Designing a minibinder for a Pyraloidea putative odorant binding protein

The target is putative odorant binding protein 4 from Pyraloidea, possibly a single domain of it.

Target sequence: MRYLVQAQTGDEVKQKYLKIIMECLKENPVAPAEIEQMKSGKIPESEQPKCLLACAYRKSGMMDSAGKLSIDGVKQVSQRYFANNPEKLKKSEEFIEACKSVNDEAVSDGDKGCERAALIFKCTVEKAPGFDLI

Starting binder sequence: QSESSLKKEAKSALKELEKSKNKFIRDVAKELDKEVDEAESPKEAIEILQKVKLLSFHQKFFN

Predicted complex (target, then binder):
Amino acid sequence: MRYLVQAQTGDEVKQKYLKIIMECLKENPVAPAEIEQMKSGKIPESEQPKCLLACAYRKSGMMDSAGKLSIDGVKQVSQRYFANNPEKLKKSEEFIEACKSVNDEAVSDGDKGCERAALIFKCTVEKAPGFDLI
Amino acid sequence: QSESSLKKEAKSALKELEKSKNKFIRDVAKELDKEVDEAESPKEAIEILQKVKLLSFHQKFFN
């Protein structure tokens, strides 16, 4: 059964992201206790939770091949899913402005993206908590 | 980390997820609940618990 596009846009995004991060869990297994720590808004120091987030950000279009926050990617995904939702589009613009500077932070893992994914997540939780594409 | 202990932890978390106001979350939680009943090893139980915790994480940040 097919759903009306406007009625299902927010649920569609929610479902797609869950599928993405579940796929990423297979490649980046994270202990249940570490996932619980992430739920509190903290990233564990180990590598796998950071790479789980990097995998999810890349597959959702929020991280580019250089392991950086993709400003154009966030804009494109936001327009695709939030075209008729001005409040969510405003949240995505606020996220971009608040968090684009994560691309200027020094990381030690090059373009792998795991360390920068942790910075993106931390910034989202601290400065852009209404942004839905995390 | 016994199989029984892991299943008990998963069931406790699923009880809350099955009360979610979001139908998609409830449906996924019900599927995971069936997987817990069918798990026959500590490895299977750990993998299900990971998924349950990730569903809870997802609900927190998309609720």

Nothing here is measured: all structures and effects on binding are computed predictions.

Step 1. In the binder's third helix, Phe57 to Met and Phe61 to Tyr replace rings that both touch the target's Lys39 and Phe121. Predicted affinity rises over the starting design, and this variant becomes the incumbent. The binder shifts. Met57 keeps the target's Met38, Lys39 and Phe121 but gives up Ile21, while Tyr61 trades its packing for a hydrogen bond from its backbone to the target's Lys14. Flexible methionine may fit more easily than a ring, though either substitution could be responsible.

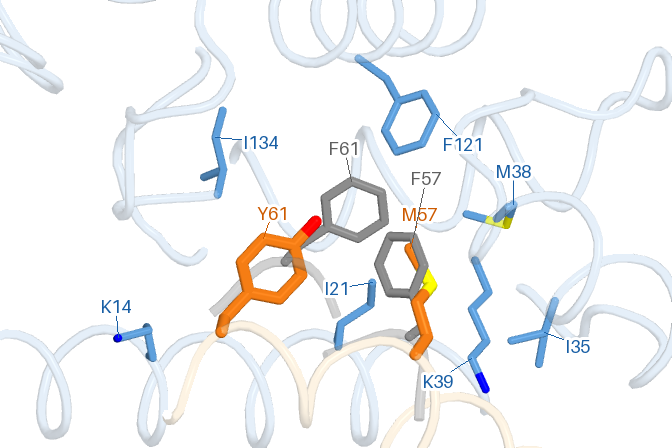
Phe57 to Met and Phe61 to Tyr near the target's Lys14, Met38, Lys39 and Phe121, with old side chains gray, new ones orange and target residues blue. Throughout, dashed lines are the polar contacts of just the one model drawn; the text follows the consensus of the predictions, so the two can differ.

Step 2. The substitutions are Ile46 to Val, Lys53 to Arg, Met57 to Tyr and Tyr61 to Asp. Ile46 and Lys53 touch the target's Pro32, Lys53 forms a salt bridge with its Glu36, and the other two sit as just described. The complex is predicted to bind far less tightly than the incumbent. The binder moves, the salt bridge disappears, and the new residues at most graze the target, which probably explains the drop.

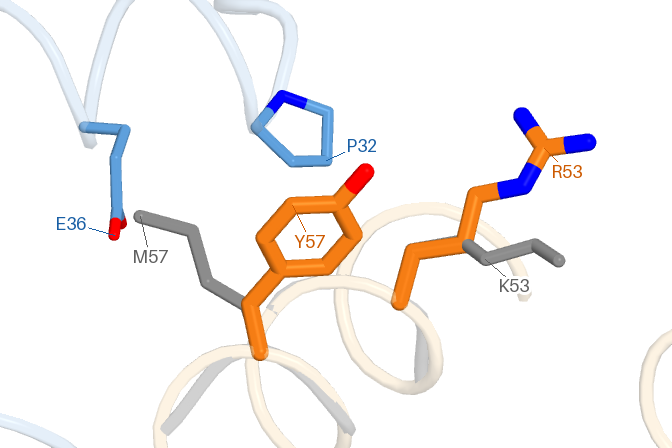
Met57 to Tyr and Lys53 to Arg near the target's Pro32 and Glu36, with the old binder overlaid on the new pose.

Step 3. Phe24 to Met, in the second helix, replaces a ring lying against the target's Gln15, Leu18 and Lys19. Leu49 to Tyr, Gln50 to Met and Ser56 to Gly alter contacts with the target's Pro32, Val30 backbone and Lys39, respectively. With these applied, predicted binding is greatly reduced. No reliable placement emerges, so there are no new contacts to interpret. Glycine may also destabilize the third helix.

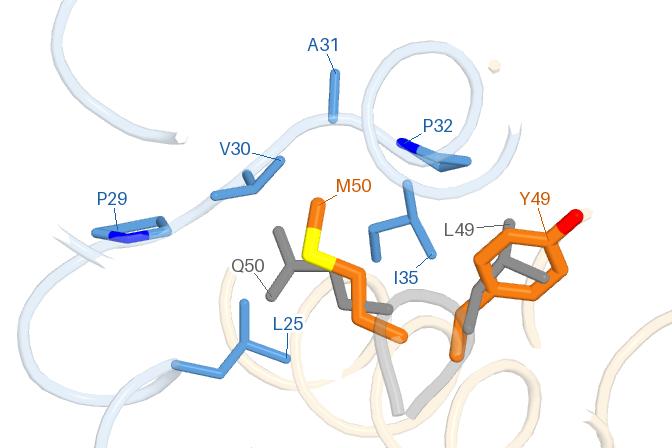
Gln50 to Met and Leu49 to Tyr near the target's Leu25, Val30 and Pro32.

Step 4. Asn22 to Leu changes a loop residue with no steady contact. It comes with Leu54 to Ala, facing the target's Ile21, Met22, Leu25 and Ile35; Leu55 to Asn, beside its Met22; and Met57 to Ile, beside its Met38. Predicted affinity falls sharply. In a shifted pose, Ala54 retains only the target's Leu25, and Ile57 moves toward its Pro32 and Glu36. Alanine is plausibly too small for the hydrophobic patch that leucine covers.

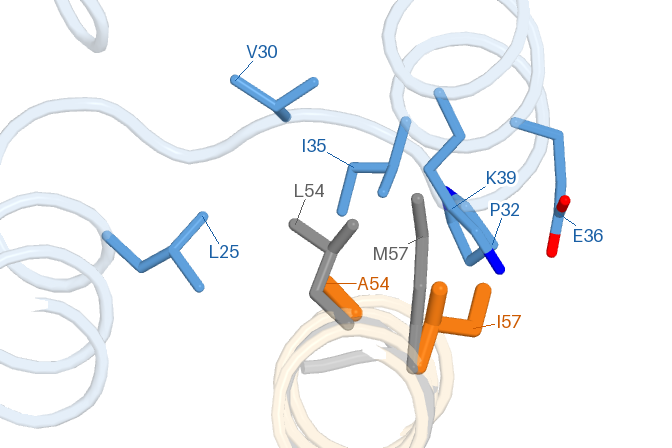
Leu54 to Ala and Met57 to Ile near the target's Leu25, Ile35 and Lys39, with the old binder overlaid on the new pose.

Step 5. Leu49 to Asn and Lys51 to Leu change residues touching the target's Pro32 and Met22. Lys60 to Ser and Tyr61 to Leu change residues hydrogen-bonded to its Lys39 and Lys14. The modelled complex binds much less tightly than the incumbent. Its geometry is too uncertain to single out a cause, although polar asparagine seems a poor partner for a proline ring.

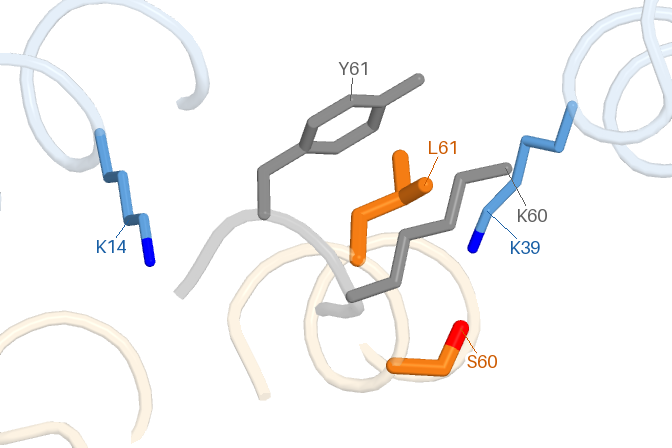
Tyr61 to Leu and Lys60 to Ser near the target's Lys14 and Lys39.

Step 6. Phe24 to Tyr adds a hydroxyl to the ring beside the target's Leu18. Gln50 to Met replaces an amide that hydrogen-bonds to the target's Val30 backbone. With both applied, binding is presumably much reduced. Tyr24 bonds to the target's Gln15 backbone but leaves Leu18, Met50 loses the Val30 bond, and the binder's Ile46 and Leu49 release the target's Pro32. The cost may lie in this wider rearrangement more than in either side chain.

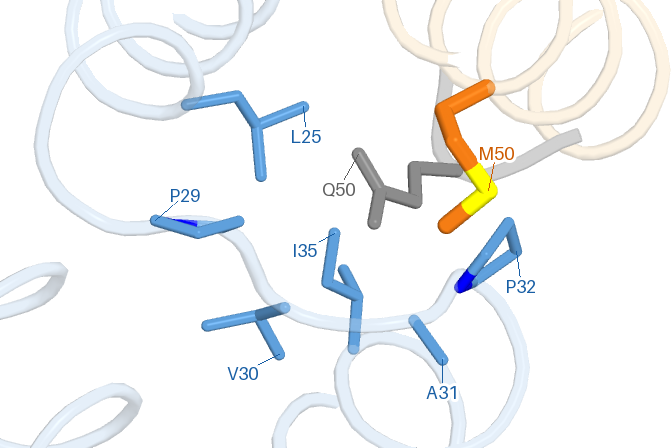
Gln50 to Met near the target's Val30, Ala31 and Pro32.

Step 7. Asn22 to Leu and Phe24 to Tyr return, joined by Leu54 to Ile on the patch around the target's Ile21 and Lys60 to His at its Lys39 backbone. Predicted affinity rises, and all four pass into the new incumbent. Tyr24 now lies against the target's Lys14, Gln15 and Leu18, Ile54 keeps leucine's partners, and Leu22 just brushes the target's Asp11. His60 keeps the backbone bond and adds packing against Lys39, while the binder's His58 regains a bond to the target's Lys14 backbone. A snugger fit around these two lysines may help, but no substitution is isolated.

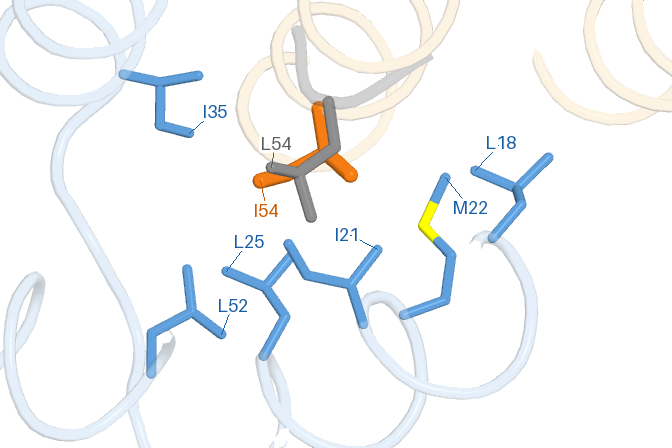
Leu54 to Ile among the target's Ile21, Met22, Leu25 and Ile35.

Step 8. Glu18 to Ala changes a first-helix residue without steady target contact, and Gln50 to Met again removes the amide bonded to the target's Val30. The complex is predicted to bind about as tightly as the incumbent, which stays. Ala18 remains out of contact, and Met50 rests along the target's Pro29, Val30 and Pro32. Nonpolar packing may offset the lost bond. This design also contains both substitutions from step 6, so their effect appears to depend on the surrounding sequence.

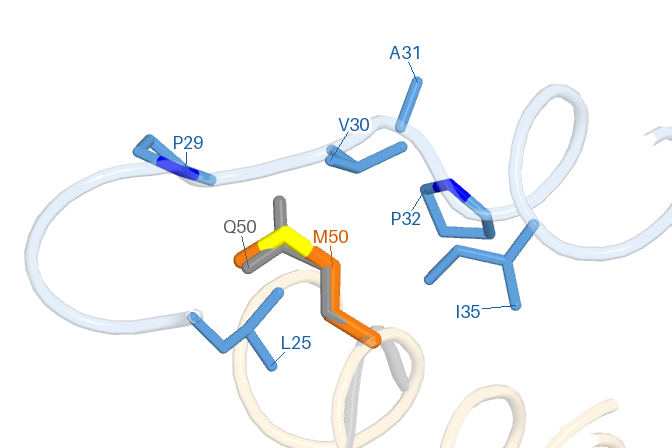
Gln50 to Met beside the target's Pro29, Val30 and Pro32.

Step 9. Tyr24 to Arg and Leu55 to Trp alter two residues touching the target's Leu18. Lys53 to Leu replaces the partner of its Glu36, and Ile54 to Asn changes the residue on its Ile21 patch. With these applied, expected binding is greatly reduced. The binder finds no dependable position. Losing a salt bridge while placing polar groups against hydrophobic surface is a plausible cause.

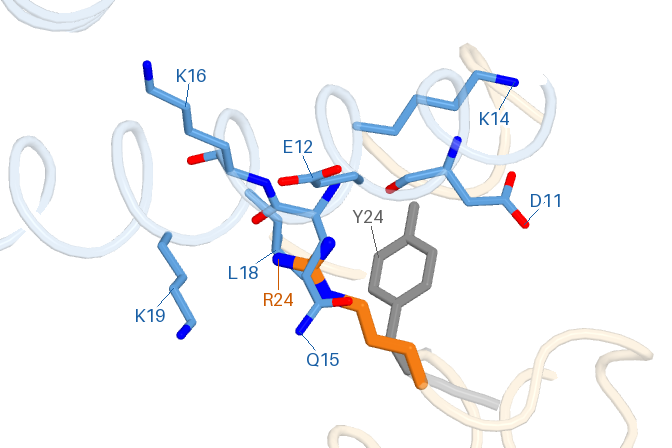
Tyr24 to Arg near the target's Lys14, Gln15 and Leu18, with the variant overlaid on the earlier pose.

Step 10. Ser41 to Thr changes a binder loop residue with no steady contact. Tyr61 to Phe changes a residue that, in this incumbent, touches the target's Met38, Lys39, Phe121 and Val125 and hydrogen-bonds to its backbone at Met38, Lys39 and Gly41. Predicted affinity stays about level, and the incumbent is kept. Thr41 makes no contact, and Phe61 keeps the packing without the bonds. The ring therefore seems to matter more than the hydroxyl.

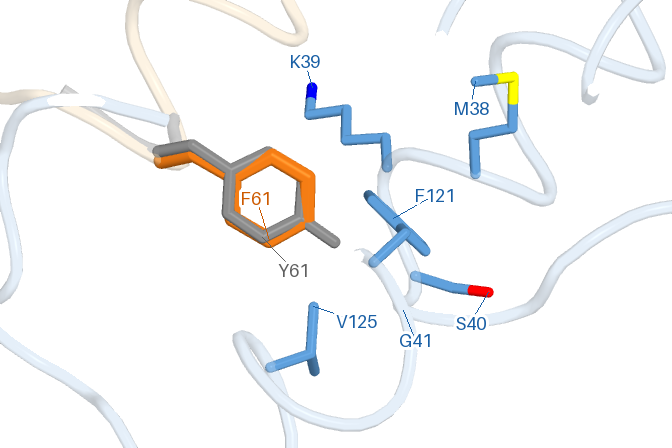
Tyr61 to Phe among the target's Met38, Lys39, Phe121 and Val125.

Step 11. Gln50 to Glu puts a charge on the residue bonded to the target's Val30, and Lys53 to Arg enlarges the partner of its Glu36. The modelled complex binds less tightly than the incumbent. Arg53 preserves the salt bridge, but Glu50 loses the Val30 bond, and the binder's Tyr24 and His58 lose interactions with the target's Lys14. Charged glutamate cannot donate a hydrogen bond and may be costly against this nonpolar loop, though arginine could share the blame.

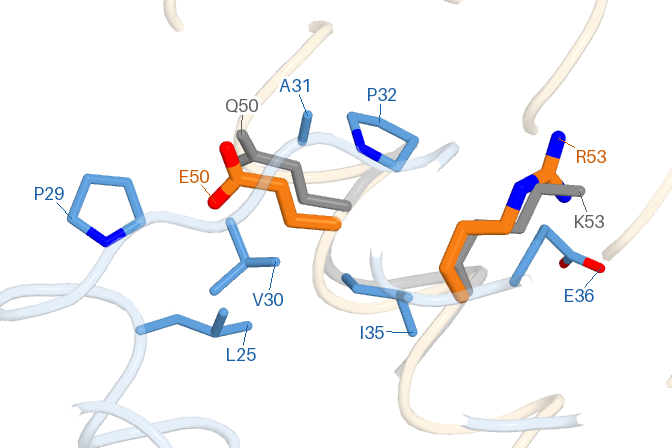
Gln50 to Glu and Lys53 to Arg near the target's Val30, Pro32 and Glu36.

Step 12. Tyr24 to Ile, Leu49 to Lys, Lys51 to Tyr and Met57 to Tyr change residues touching the target's Leu18, Pro32, Met22 and Met38, respectively. With these applied, binding is presumably much reduced. The prediction settles on no trustworthy arrangement. Reshaping side chains across so much of the interface may spoil the fit, but the individual effects cannot be separated.

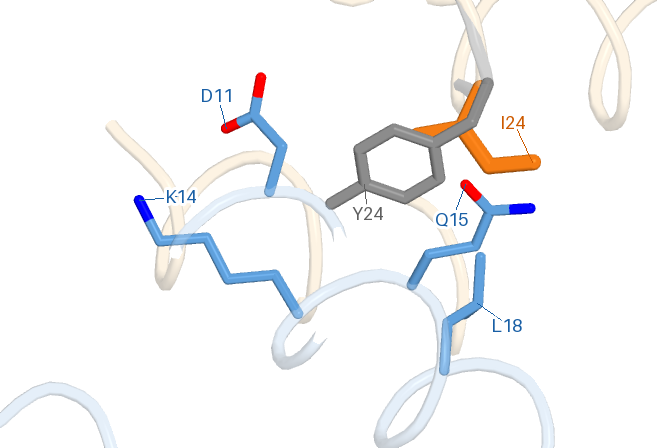
Tyr24 to Ile near the target's Lys14, Gln15 and Leu18, with the variant overlaid on the earlier pose.

Step 13. Tyr24 to Leu and His58 to Gln replace rings touching the target's Lys14 and Leu18. Leu49 to Val shortens the residue at its Pro32, and Ser56 to Val removes a hydroxyl bonded to its Lys39. Predicted affinity falls steeply. The binder shifts, neither valine holds a steady contact, and Leu24 and Gln58 keep the target's Leu18 but lose Lys14. Weakened contacts at both ends of the site probably let the binder slip.

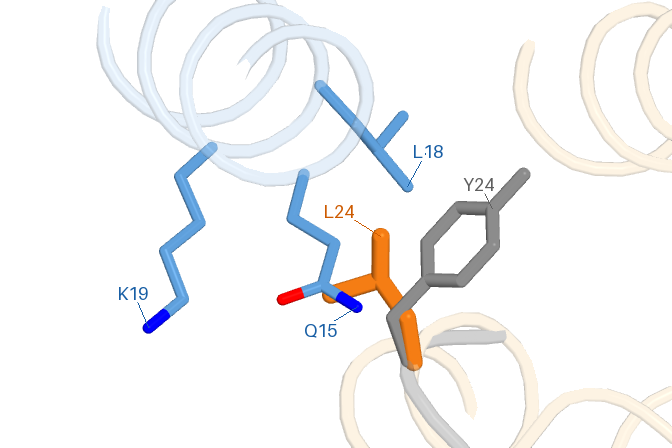
Tyr24 to Leu near the target's Gln15, Leu18 and Lys19, with the old binder overlaid on the new pose.

Step 14. Glu3 to Leu changes a first-helix residue with no steady contact, while Tyr61 to Phe again removes the hydroxyl near the target's Gly41. The complex is expected to bind about as tightly as the incumbent, which remains. Leu3 stays clear, Phe61 keeps tyrosine's packing, and the binder's Phe62 picks up the target's Leu133. As in step 10, the hydroxyl appears dispensable.

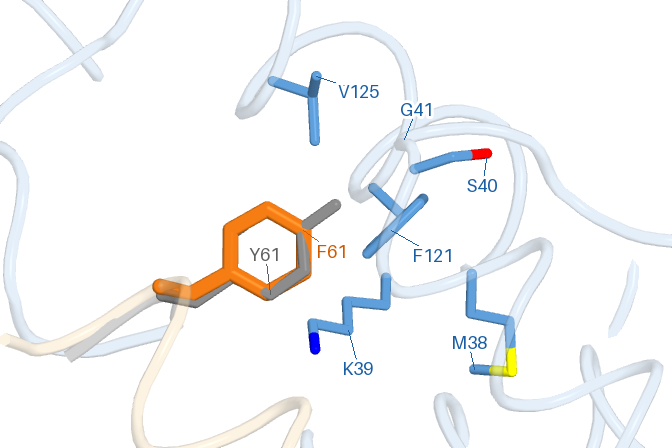
Tyr61 to Phe near the target's Met38, Gly41, Phe121 and Val125.

Step 15. Ser12 to Lys and Ala13 to Asp change first-helix residues without steady contacts. Ile54 to Val trims the residue on the target's Ile21 patch, and Tyr61 to Phe recurs beside its Phe121. With these applied, binding is presumably maintained, and the incumbent stands. Val54 and Phe61 keep their predecessors' packing partners, so valine seems large enough here. Asp13 approaches the target's like-charged Glu36 without an evident net penalty.

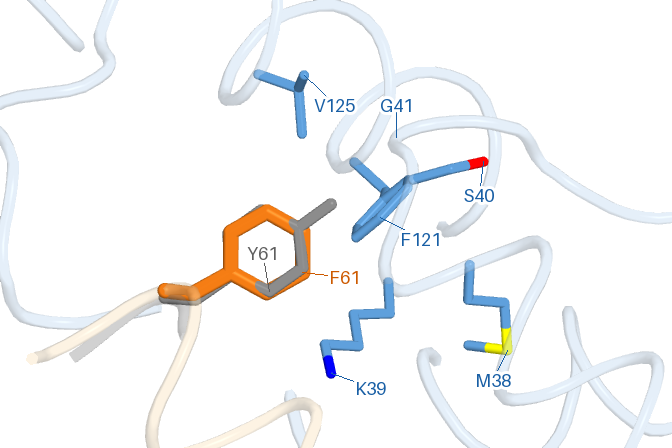
Tyr61 to Phe beside the target's Met38, Lys39, Phe121 and Val125.

Step 16. Lys53 to Gln neutralizes the partner of the target's Glu36, and Met57 to Tyr enlarges the residue touching its Ile35, Met38 and Lys39. Predicted affinity falls. Gln53 keeps the target's Pro32 and Ile35 but loses the salt bridge, and the binder's Gln50 loses its bond to the target's Val30. Tyr57 trades the target's Ile35 for Ile21 and Phe121, which apparently does not make up for the missing polar interactions.

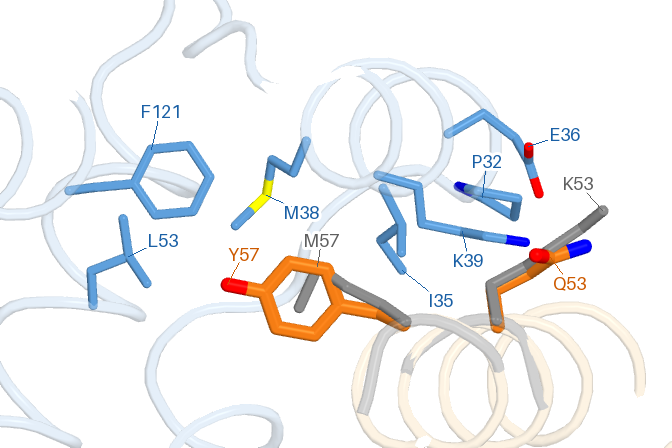
Met57 to Tyr and Lys53 to Gln near the target's Glu36, Met38, Lys39 and Phe121.

Step 17. Leu22 to Val alters the loop residue brushing the target's Asp11. Leu49 to Lys, Lys53 to Pro and Tyr61 to Lys change residues at its Pro32, Glu36 and Phe121, respectively. The modelled complex binds far less tightly than the incumbent. Lys49 only skims the target's Pro32, Pro53 makes no salt bridge, and Lys61 abandons the ring's site for the target's Ile134. These losses probably add up, and proline may also distort the third helix.

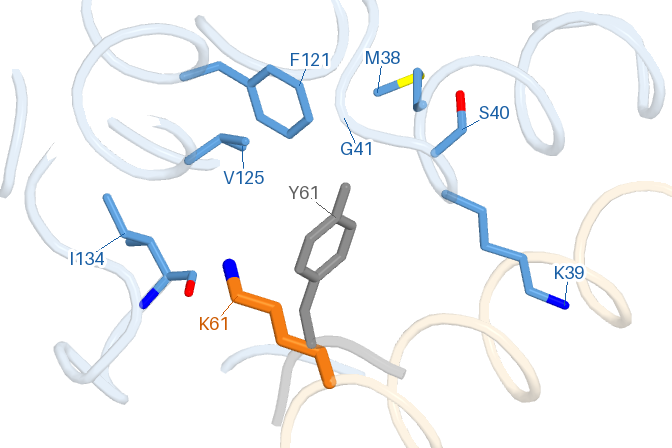
Tyr61 to Lys near the target's Met38, Phe121, Val125 and Ile134.

Step 18. Tyr24 to Met, Ile54 to Val, Ser56 to Asn and Met57 to Ser change residues contacting the target's Leu18, Ile21, Lys39 and Met38, respectively. With these applied, predicted binding is greatly reduced, and no credible bound arrangement appears. Since Val54 is tolerated in step 15, suspicion falls more on the others, such as a small polar serine replacing methionine's nonpolar chain.

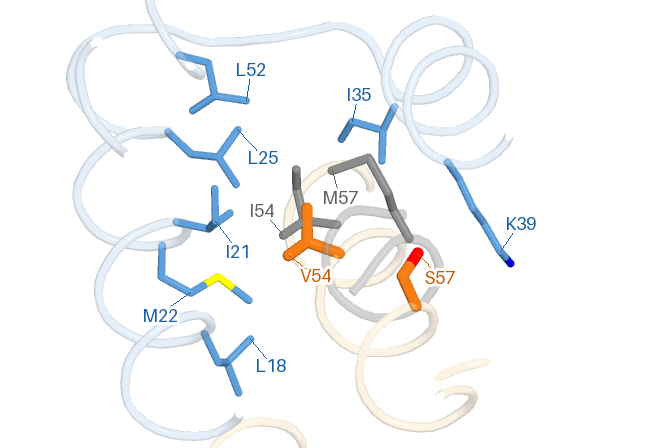
Ile54 to Val and Met57 to Ser near the target's Ile21, Leu25, Ile35 and Lys39.

Step 19. Gln50 to Phe replaces the amide bonded to the target's Val30, and Met57 to Tyr again replaces the chain against its Met38. Predicted affinity falls sharply, and the binder's position is left unresolved. Tyr57 still allows a defined complex in step 16, so a rigid ring at position 50, alone or together with Tyr57, may be too bulky.

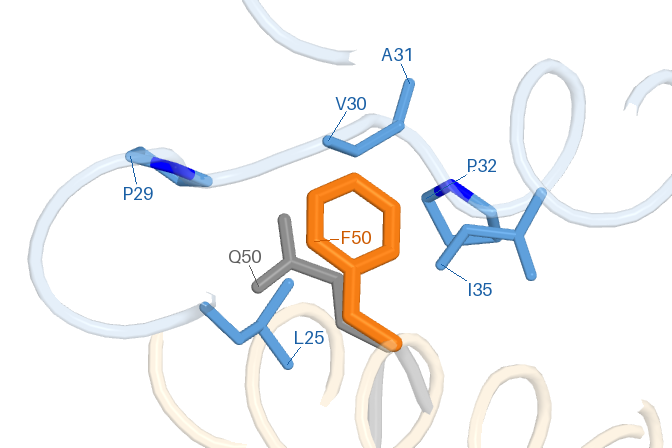
Gln50 to Phe near the target's Pro29, Val30 and Pro32, with the variant overlaid on the earlier pose.

The best design overall is the incumbent from step 7. It carries Asn22 to Leu, Phe24 to Tyr, Leu54 to Ile, Phe57 to Met, Lys60 to His and Phe61 to Tyr. It is predicted to bind more tightly than the starting design, with a confidently modelled interface.

Final binder sequence: QSESSLKKEAKSALKELEKSKLKYIRDVAKELDKEVDEAESPKEAIEILQKVKILSMHQHYFN

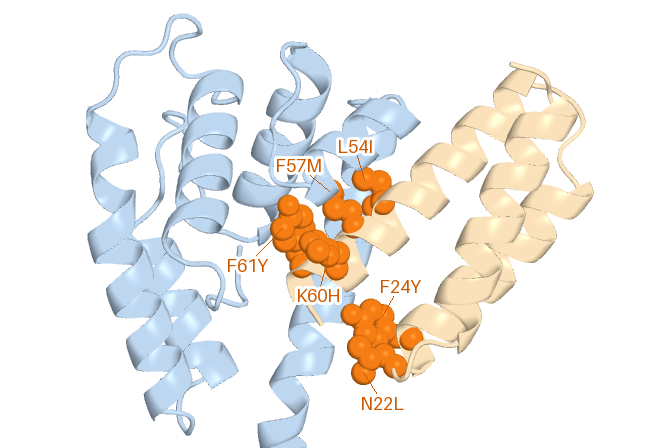
The whole final complex, with the target pale blue, the binder pale orange and side chains that differ from the start as orange spheres.

For this target, the predictions favor an interface carried by the binder's third helix, with help from an aromatic residue at position 24 against the target's Leu18. Position 54 suits a branched hydrophobic side chain (Ile, Leu or Val) on the target's Ile21, Met22, Leu25 and Ile35. Position 57 favors Met beside the target's Met38, and position 61 favors Tyr or Phe against its Phe121 and Val125. At the other end, Leu49 covers the target's Pro32, and position 50 accepts Gln or, in the final background, Met. The favored polar contacts join the binder's Lys53 to the target's Glu36, Ser56 and His60 to its Lys39, and His58 to its Lys14 backbone.

The predictions disfavor Ala or Asn at binder position 54, Tyr at 57, Glu or Phe at 50, charged residues at 61, Gly or Pro within the third helix, and replacement of Leu49, Lys53 or the ring at 24. Each warning rests on combined substitutions, so it describes a trend and does not establish the effect of any one residue.